# Nanobody changes at the surface of a ubiquitin-like protein

The target is a ubiquitin-like protein, possibly a single domain of it: MITAKTSSGFEIELDENIFRKDTELTEAMVFLDTDASGKCLFTAINHLLGPEGKKRLYEHLRTPEGTVALDDLAKAFGELVSCIKDGKNSASSPT

The starting nanobody, numbered sequentially like the target: QVQLVESGGGLVQPGGSLRLSCAASGFELSDYWLYWVRQAPGKGPEWLSHMEPDDDDIKYTDSVKGRFTISRDNAKNTLYLQMNSLKPDDTAVYYCVAVDLENVFKSYWGQGTQVTVSS

The two are predicted to dock like this:
């Protein structure tokens, strides 16, 4: 388990071996760029975080108007994945 | 600038072997998550295998496990898929894909290479 933290301040414990264990996660991830429907992103989030982790992320990102922006969700997911790959804080990823 | 080019496809008999190559230019494969994906006629794309940048995590879909081997040559900046014991069901266009570790929504796809398994 590693501690993953997004630039928005969301923090969660993740299984650093999840990519070795969950092929549906890695399958969804190859299509994130090309899937216009957004289904692959939601599938990847469900597999990375599980139902409780997803719930926490949604409540963390929810605006005062009660919505969760797709761009905020995508950004958070990408940052969480980077934390697993680096084994450290990915909130300051270089470009 | 950034480009992936697949080669090595062709017509092969059932039980035969092919080795696909994917040459990268404009970036180093060692910085990217690398995948092989195929698309059979009339079907959606199917993930086959992936490789992390440091070769520590290699995965295969069940239908190719034990028959296909992903590998890379960093000196040639080239990804490979060795395909053995080919079956007619393996007939598809094969793509290599590189996913940016710093932005998983930024992926690079080759144009694909046709593999046809038929007697």
């Amino acid at each position: 388990m590693i501690t993953a933290k997004t630039s928005s301040g969301f923090e969660i414990e993740l299984d650093e071996n999840i990519f070795r264990k969950d092929t549906e996660l890695t399958e969804a991830m190859v299509f994130l760029d090309t899937d216009a429907s957004g289904k692959c992103l939601f599938t990847a989030i469900n597999h990375l975080l599980g139902p409780e982790g997803k719930k926490r992320l949604y409540e963390h990102l929810r605006t005062p108007e009660g919505t969760v922006a797709l761009d905020d969700l995508a950004k958070a997911f990408g940052e969480l994945v980077s934390c697993i790959k680096d084994g450290k804080n990915s909130a300051s990823s270089p470009t | 600038q950034v480009q992936l080019v697949e080669s090595g496809g062709g017509l092969v008999q059932p039980g035969g072997s092919l080795r696909l190559s994917c040459a990268a230019s404009g970036f180093e494969l060692s910085d990217y998550w690398l995948y092989w994906v195929r698309q059979a006629p009339g079907k959606g794309p199917e993930w086959l295998s992936h490789m992390e940048p440091d070769d520590d995590d290699i995965k295969y879909t069940d239908s190719v496990k034990g028959r296909f081997t992903i590998s890379r040559d960093n000196a040639k900046n080239t990804l490979y898929l060795q395909m053995n014991s080919l079956k007619p069901d393996d007939t598809a266009v094969y793509y290599c894909v590189a996913v940016d570790l710093e932005n998983v929504f930024k992926s690079y796809w080759g144009q694909g290479t046709q593999v046809t398994v038929s007697s």

All structures and binding changes here are computer predictions, not measurements.

## CDR3 and the target's K85

What happens with E to D at position 102? In the starting design, our initial incumbent, this CDR3 glutamate only grazes the target's S82.

Result: The change is predicted to be beneficial, and the mutant becomes the incumbent. D102 hydrogen-bonds to the target's S82, lies against its K85 and forms a salt bridge with it. The binder's D100 also pairs with K85, and its W109 reaches the target's T34. The shorter side chain probably places the charge well enough to outweigh repulsion from the target's nearby D86.

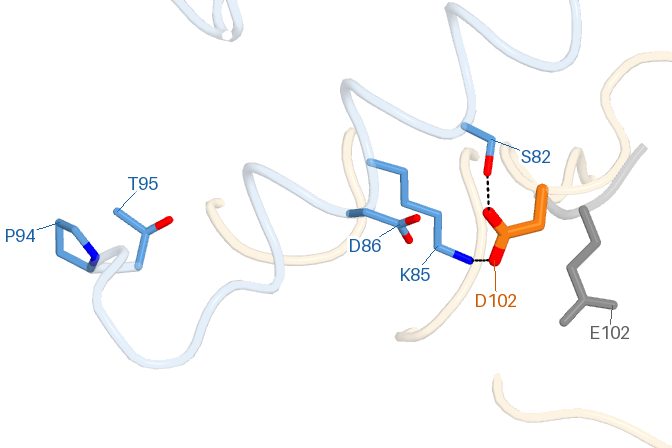
E to D at position 102, with the old side chain gray, the new one orange and target residues, including S82, K85 and D86, blue. In every panel, a dashed line is a polar contact in that particular model; a bond that most other predictions lack is treated as absent in the text.

## Around the target's V30

Can CDR1 take Y to R at position 35? The tyrosine rests on the target's V30 and hydrogen-bonds to the backbone of its T26.

Result: This mutant is predicted to be strongly deleterious, and the incumbent stays. No reliable bound arrangement emerges, so there are no new contacts to inspect. A charged group is plausibly a poor substitute for a ring against a nonpolar valine.

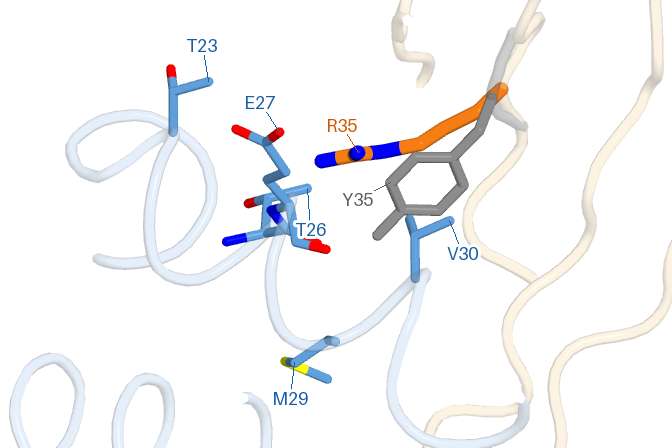
Y to R at position 35, beside the target's T26, E27, M29 and V30.

What about Y to F at position 35? This keeps the ring on the target's V30 and removes the hydroxyl that bonds to its T26.

Result: The prediction is neutral, so tyrosine is retained. F35 lies against the target's T26 and V30, while the binder's W33 gains contact with the target's M29. Taken with the arginine mutant, this suggests that the ring matters more than the hydrogen bond.

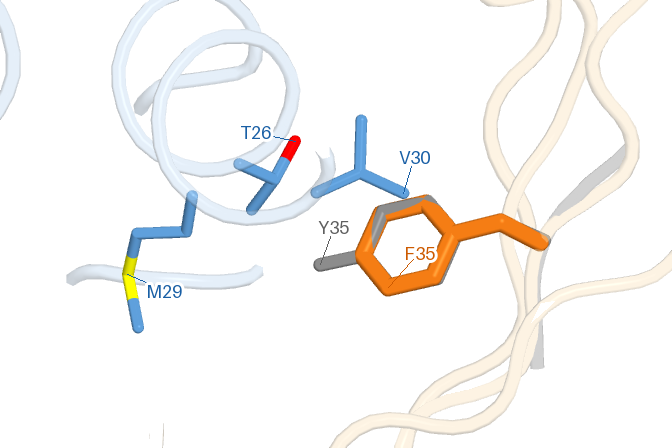
Y to F at position 35, with the target's T26, M29 and V30.

How does V to H at position 97 fare? This valine, at the base of CDR3, also touches the target's V30.

Result: It is predicted to be strongly deleterious, with no dependable model of the complex, and valine stays. Histidine is larger and more polar, and may not fit where small hydrocarbon side chains meet.

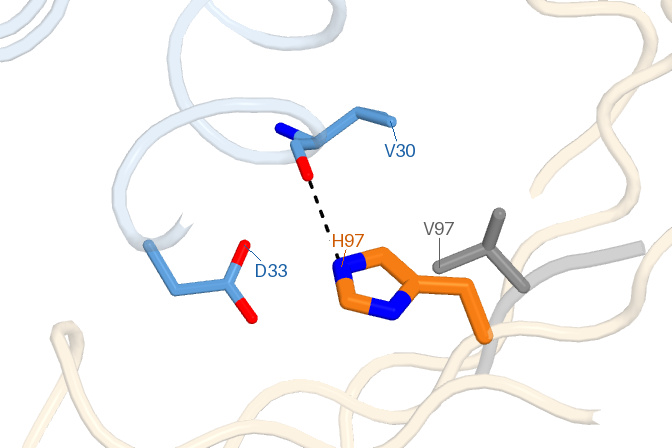
V to H at position 97, near the target's V30 and D33.

## CDR2 and the target's N89

What follows from D to H at position 54? The binder's aspartate makes only glancing contact with the target's N89.

Result: The change is predicted to be neutral and is not kept. Histidine is just as loosely associated with N89, so the position probably lies too far toward the rim for its chemistry to count.

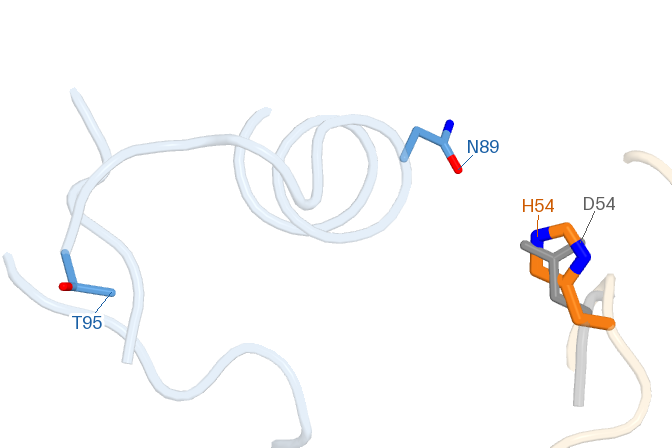
D to H at position 54, with the target's N89 and T95.

## Along CDR3

What does S to R at position 107 do? The binder's serine hydrogen-bonds to the target's D33 through both its side chain and its backbone.

Result: Arginine is predicted to be deleterious, and the incumbent stands. Although a positive charge might seem a natural partner for aspartate, the mutant has no convincing bound pose. Its long side chain may lack room so close to the target.

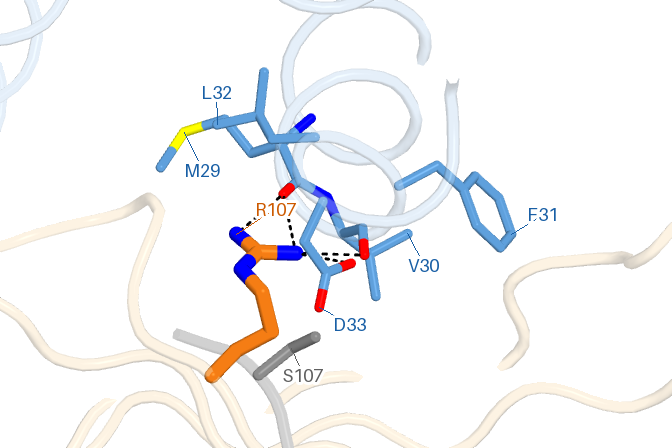
S to R at position 107, alongside the target's M29 through D33.

And L to V at position 101? The binder's leucine lies against the target's V81 and K85.

Result: The predicted effect is deleterious, so leucine remains. V101 keeps K85 but no longer reaches V81. The binder also loses the D100 salt bridge to K85, the D102 hydrogen bond to S82 and the W33 contact with the target's T26. New contacts from its Y35 and W47 to T26, and a salt bridge from its D57 to the target's K88, apparently do not compensate. Leucine's reach may help seat the whole loop.

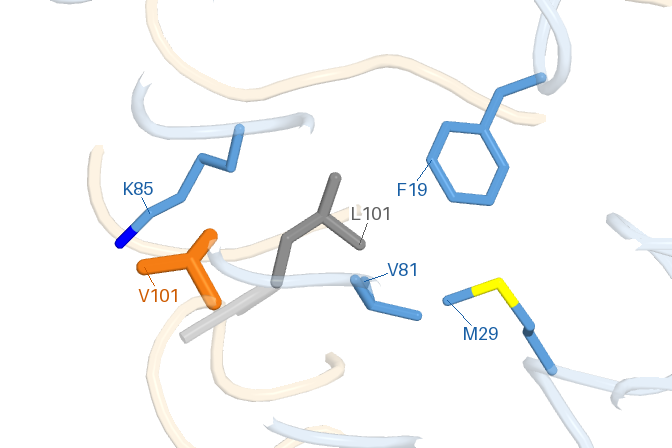
L to V at position 101, among the target's F19, M29, V81 and K85.

What if V to M at position 99 comes together with K to G at position 106? The binder's V99 has no stable contact with the target, and its K106 only brushes the target's D33.

Result: The pair is predicted to be beneficial, and both changes enter the incumbent. M99 reaches the target's M29, while G106 remains marginal to D33. Some contacts go: binder V104 with target V81, binder F105 with target F77, and the backbone hydrogen bond from binder S107 to D33. Methionine may fill a nonpolar gap, and glycine may let the loop relax, but neither is tested alone, so the credit cannot be assigned.

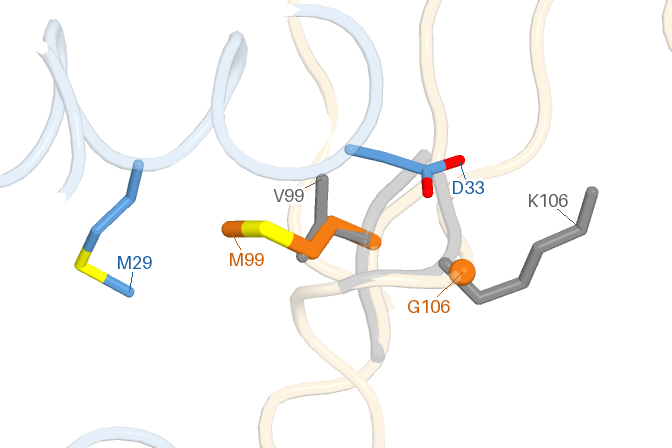
V to M at position 99 and K to G at position 106, with the target's M29 and D33.

Now, what of F to S at position 105? The binder's phenylalanine sits against the target's L32 and A74.

Result: This is predicted to be strongly deleterious and is not adopted. No trustworthy pose is found. A small polar serine presumably leaves uncovered the hydrophobic patch that the ring fills.

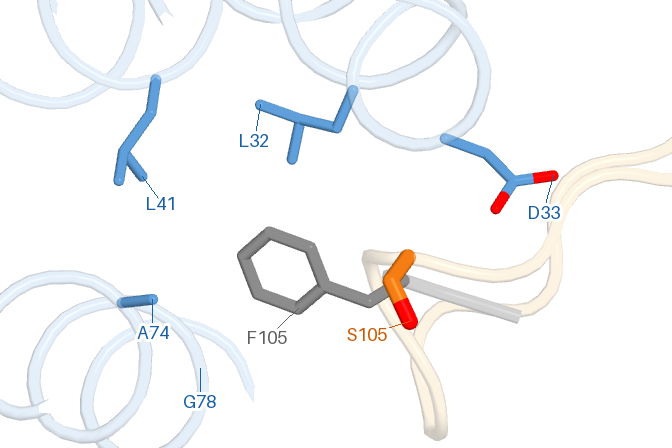
F to S at position 105, facing the target's L32, L41 and A74.

## CDR1

Does D to E at position 31 make a difference? This binder aspartate has no persistent contact with the target.

Result: The mutant is predicted to be neutral, and the incumbent is unchanged. Glutamate finds no steady partner either. The same charge on a slightly longer side chain probably goes unnoticed away from the interface.

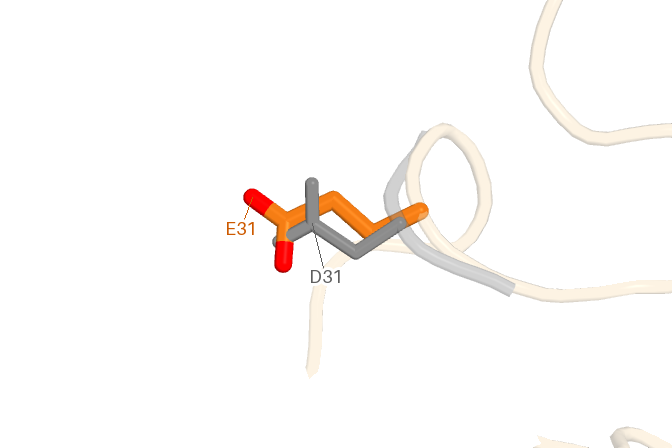
D to E at position 31, with no target residue close enough to be drawn.

## CDR3 near the target's S82 and D33

How does the binder respond to D to W at position 102 with G to N at position 106? Its D102 hydrogen-bonds to the target's S82 and pairs with K85, close to the like-charged D86. Its G106 scarcely meets the target's D33.

Result: Together the changes are predicted to be deleterious, and neither is kept. W102 spreads over the target's S82, K85, D86 and P94, but the hydrogen bond and salt bridge are gone. N106 adds no real contact. Losing those polar interactions could explain the outcome, as could losing glycine's flexibility.

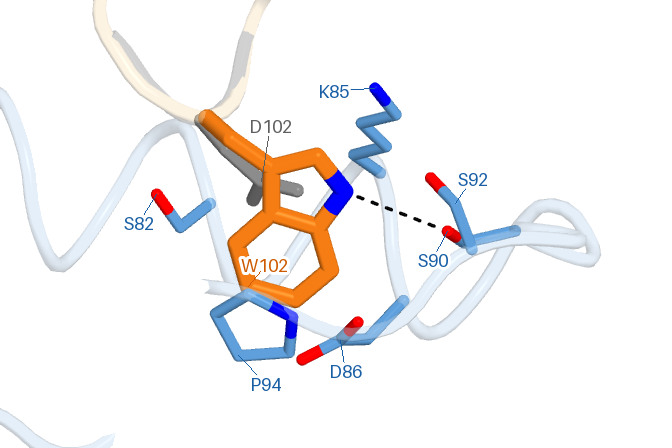
D to W at position 102, with the target's S82, K85, D86 and P94.

What should we expect from S to N at position 107? In the current incumbent, the serine only skims the target's V30 and D33.

Result: The change is predicted to be strongly beneficial, giving a new incumbent. N107 hydrogen-bonds to the backbone of the target's V30, rests against D33 and restores the binder's backbone hydrogen bond to it. Further hydrogen bonds join binder H50 to target T26 and binder W109 to D33. Asparagine seems long enough to reach a partner that serine misses, without arginine's bulk.

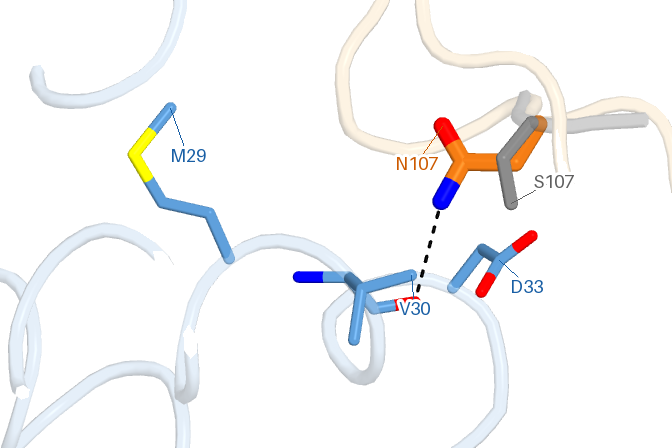
S to N at position 107, beside the target's M29, V30 and D33.

## The aromatic contacts of CDR1 and CDR3

Consider W to R at position 33 with F to A at position 105: what happens? The binder's W33 covers the target's F19 and T26, and its F105 meets the target's L32 and A74.

Result: The prediction is strongly deleterious, with no credible bound structure, so both rings stay. The earlier serine mutant suggests that removing F105 could be enough by itself. The cost of replacing W33 therefore remains unknown.

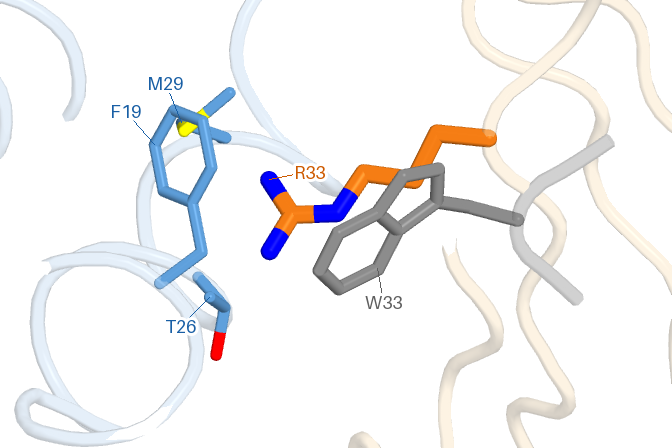
W to R at position 33, near the target's F19, T26 and M29.

## CDR3 against the target's K85 and V30

What comes of D to Y at position 100? The binder's aspartate forms a salt bridge with the target's K85.

Result: Tyrosine is predicted to be neutral, and aspartate is retained. Y100 lies against K85 instead of pairing with its charge. Contact between the ring and the lysine may roughly repay the lost salt bridge.

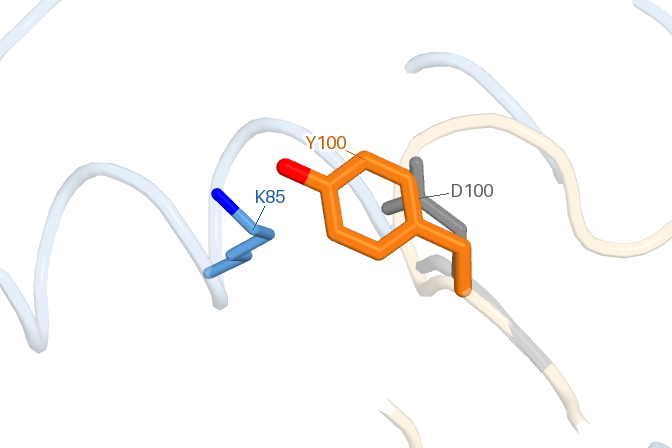
D to Y at position 100, next to the target's K85.

How about V to Q at position 97? The binder's valine still sits against the target's V30.

Result: This mutant is predicted to be strongly deleterious and is set aside. Q97 touches V30 and hydrogen-bonds to its backbone, while the binder's W47 gains the target's T26 and its W109 gains V30. However, the binder's W33 loses T26, Y35 loses its hydrogen bond there, and V37 loses V30. As with histidine, a larger polar residue seems not to fit, here gaining a bond while unsettling its neighbors.

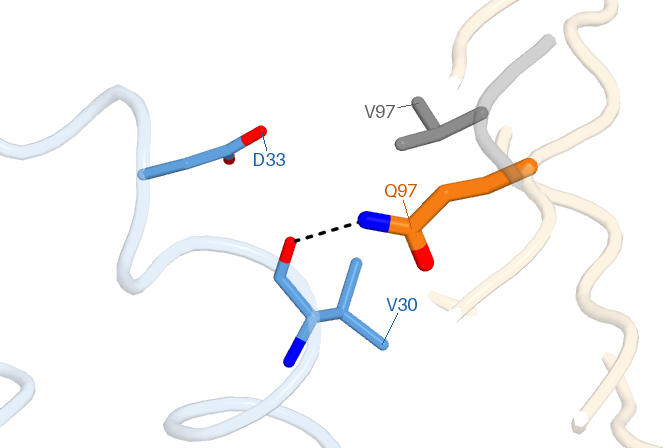
V to Q at position 97, with the target's V30 and D33.

## CDR2 together with CDR3

What is the effect of E to G at position 52 with N to S at position 107? The binder's E52 forms salt bridges with the target's R20 and K88, while its N107 hydrogen-bonds to the target's V30 and D33.

Result: The combination is predicted to be strongly deleterious, and the incumbent holds. G52 has no lasting contact, S107 hardly reaches D33, and the binder's W109 loses its hydrogen bond to D33, although M99 gains contact with V30. Undoing the asparagine probably accounts for much of this, given its earlier effect. The lost salt bridges may add to it, but their share is not isolated.

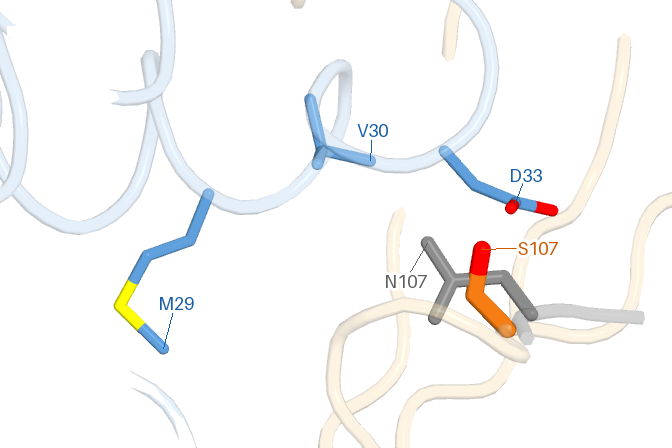
N to S at position 107, with the target's M29, V30 and D33.

## What the target wants

The best design carries V to M at position 99, E to D at position 102, K to G at position 106 and S to N at position 107. Its interface is modelled with confidence, and together the changes are predicted to be strongly beneficial relative to the start.

Its sequence is: QVQLVESGGGLVQPGGSLRLSCAASGFELSDYWLYWVRQAPGKGPEWLSHMEPDDDDIKYTDSVKGRFTISRDNAKNTLYLQMNSLKPDDTAVYYCVAMDLDNVFGNYWGQGTQVTVSS

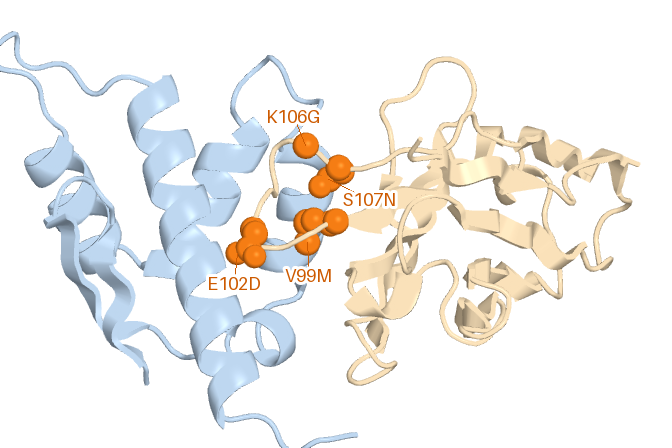
The final complex, with the target pale blue, the binder pale orange and side chains that differ from the start as orange spheres.

The predictions favor close nonpolar contact at the center. The target's V30 suits an aromatic ring at binder position 35 and a compact valine at 97. Its L32 and A74 suit phenylalanine at 105, and its V81 suits the reach of leucine at 101. M99 covers the target's M29 and W33 its F19, though neither is tested alone. The framework's V37, P45, W47 and W109 surround the target's F31 and are never varied.

Around that center, the predictions favor polar side chains of the right length: asparagine at 107 for the target's V30 backbone and D33, and aspartate at 102 for its S82 and K85. The binder's acidic E52 and D56 complement the target's R20, with their individual worth untested. Binder positions 31, 54 and 100 tolerate the changes tried.

The predictions disfavor arginine at 35 or 107, larger polar residues at 97, and smaller side chains at 101 or 105. A new hydrogen bond or an opposite charge appears to help only when the side chain also fits its space.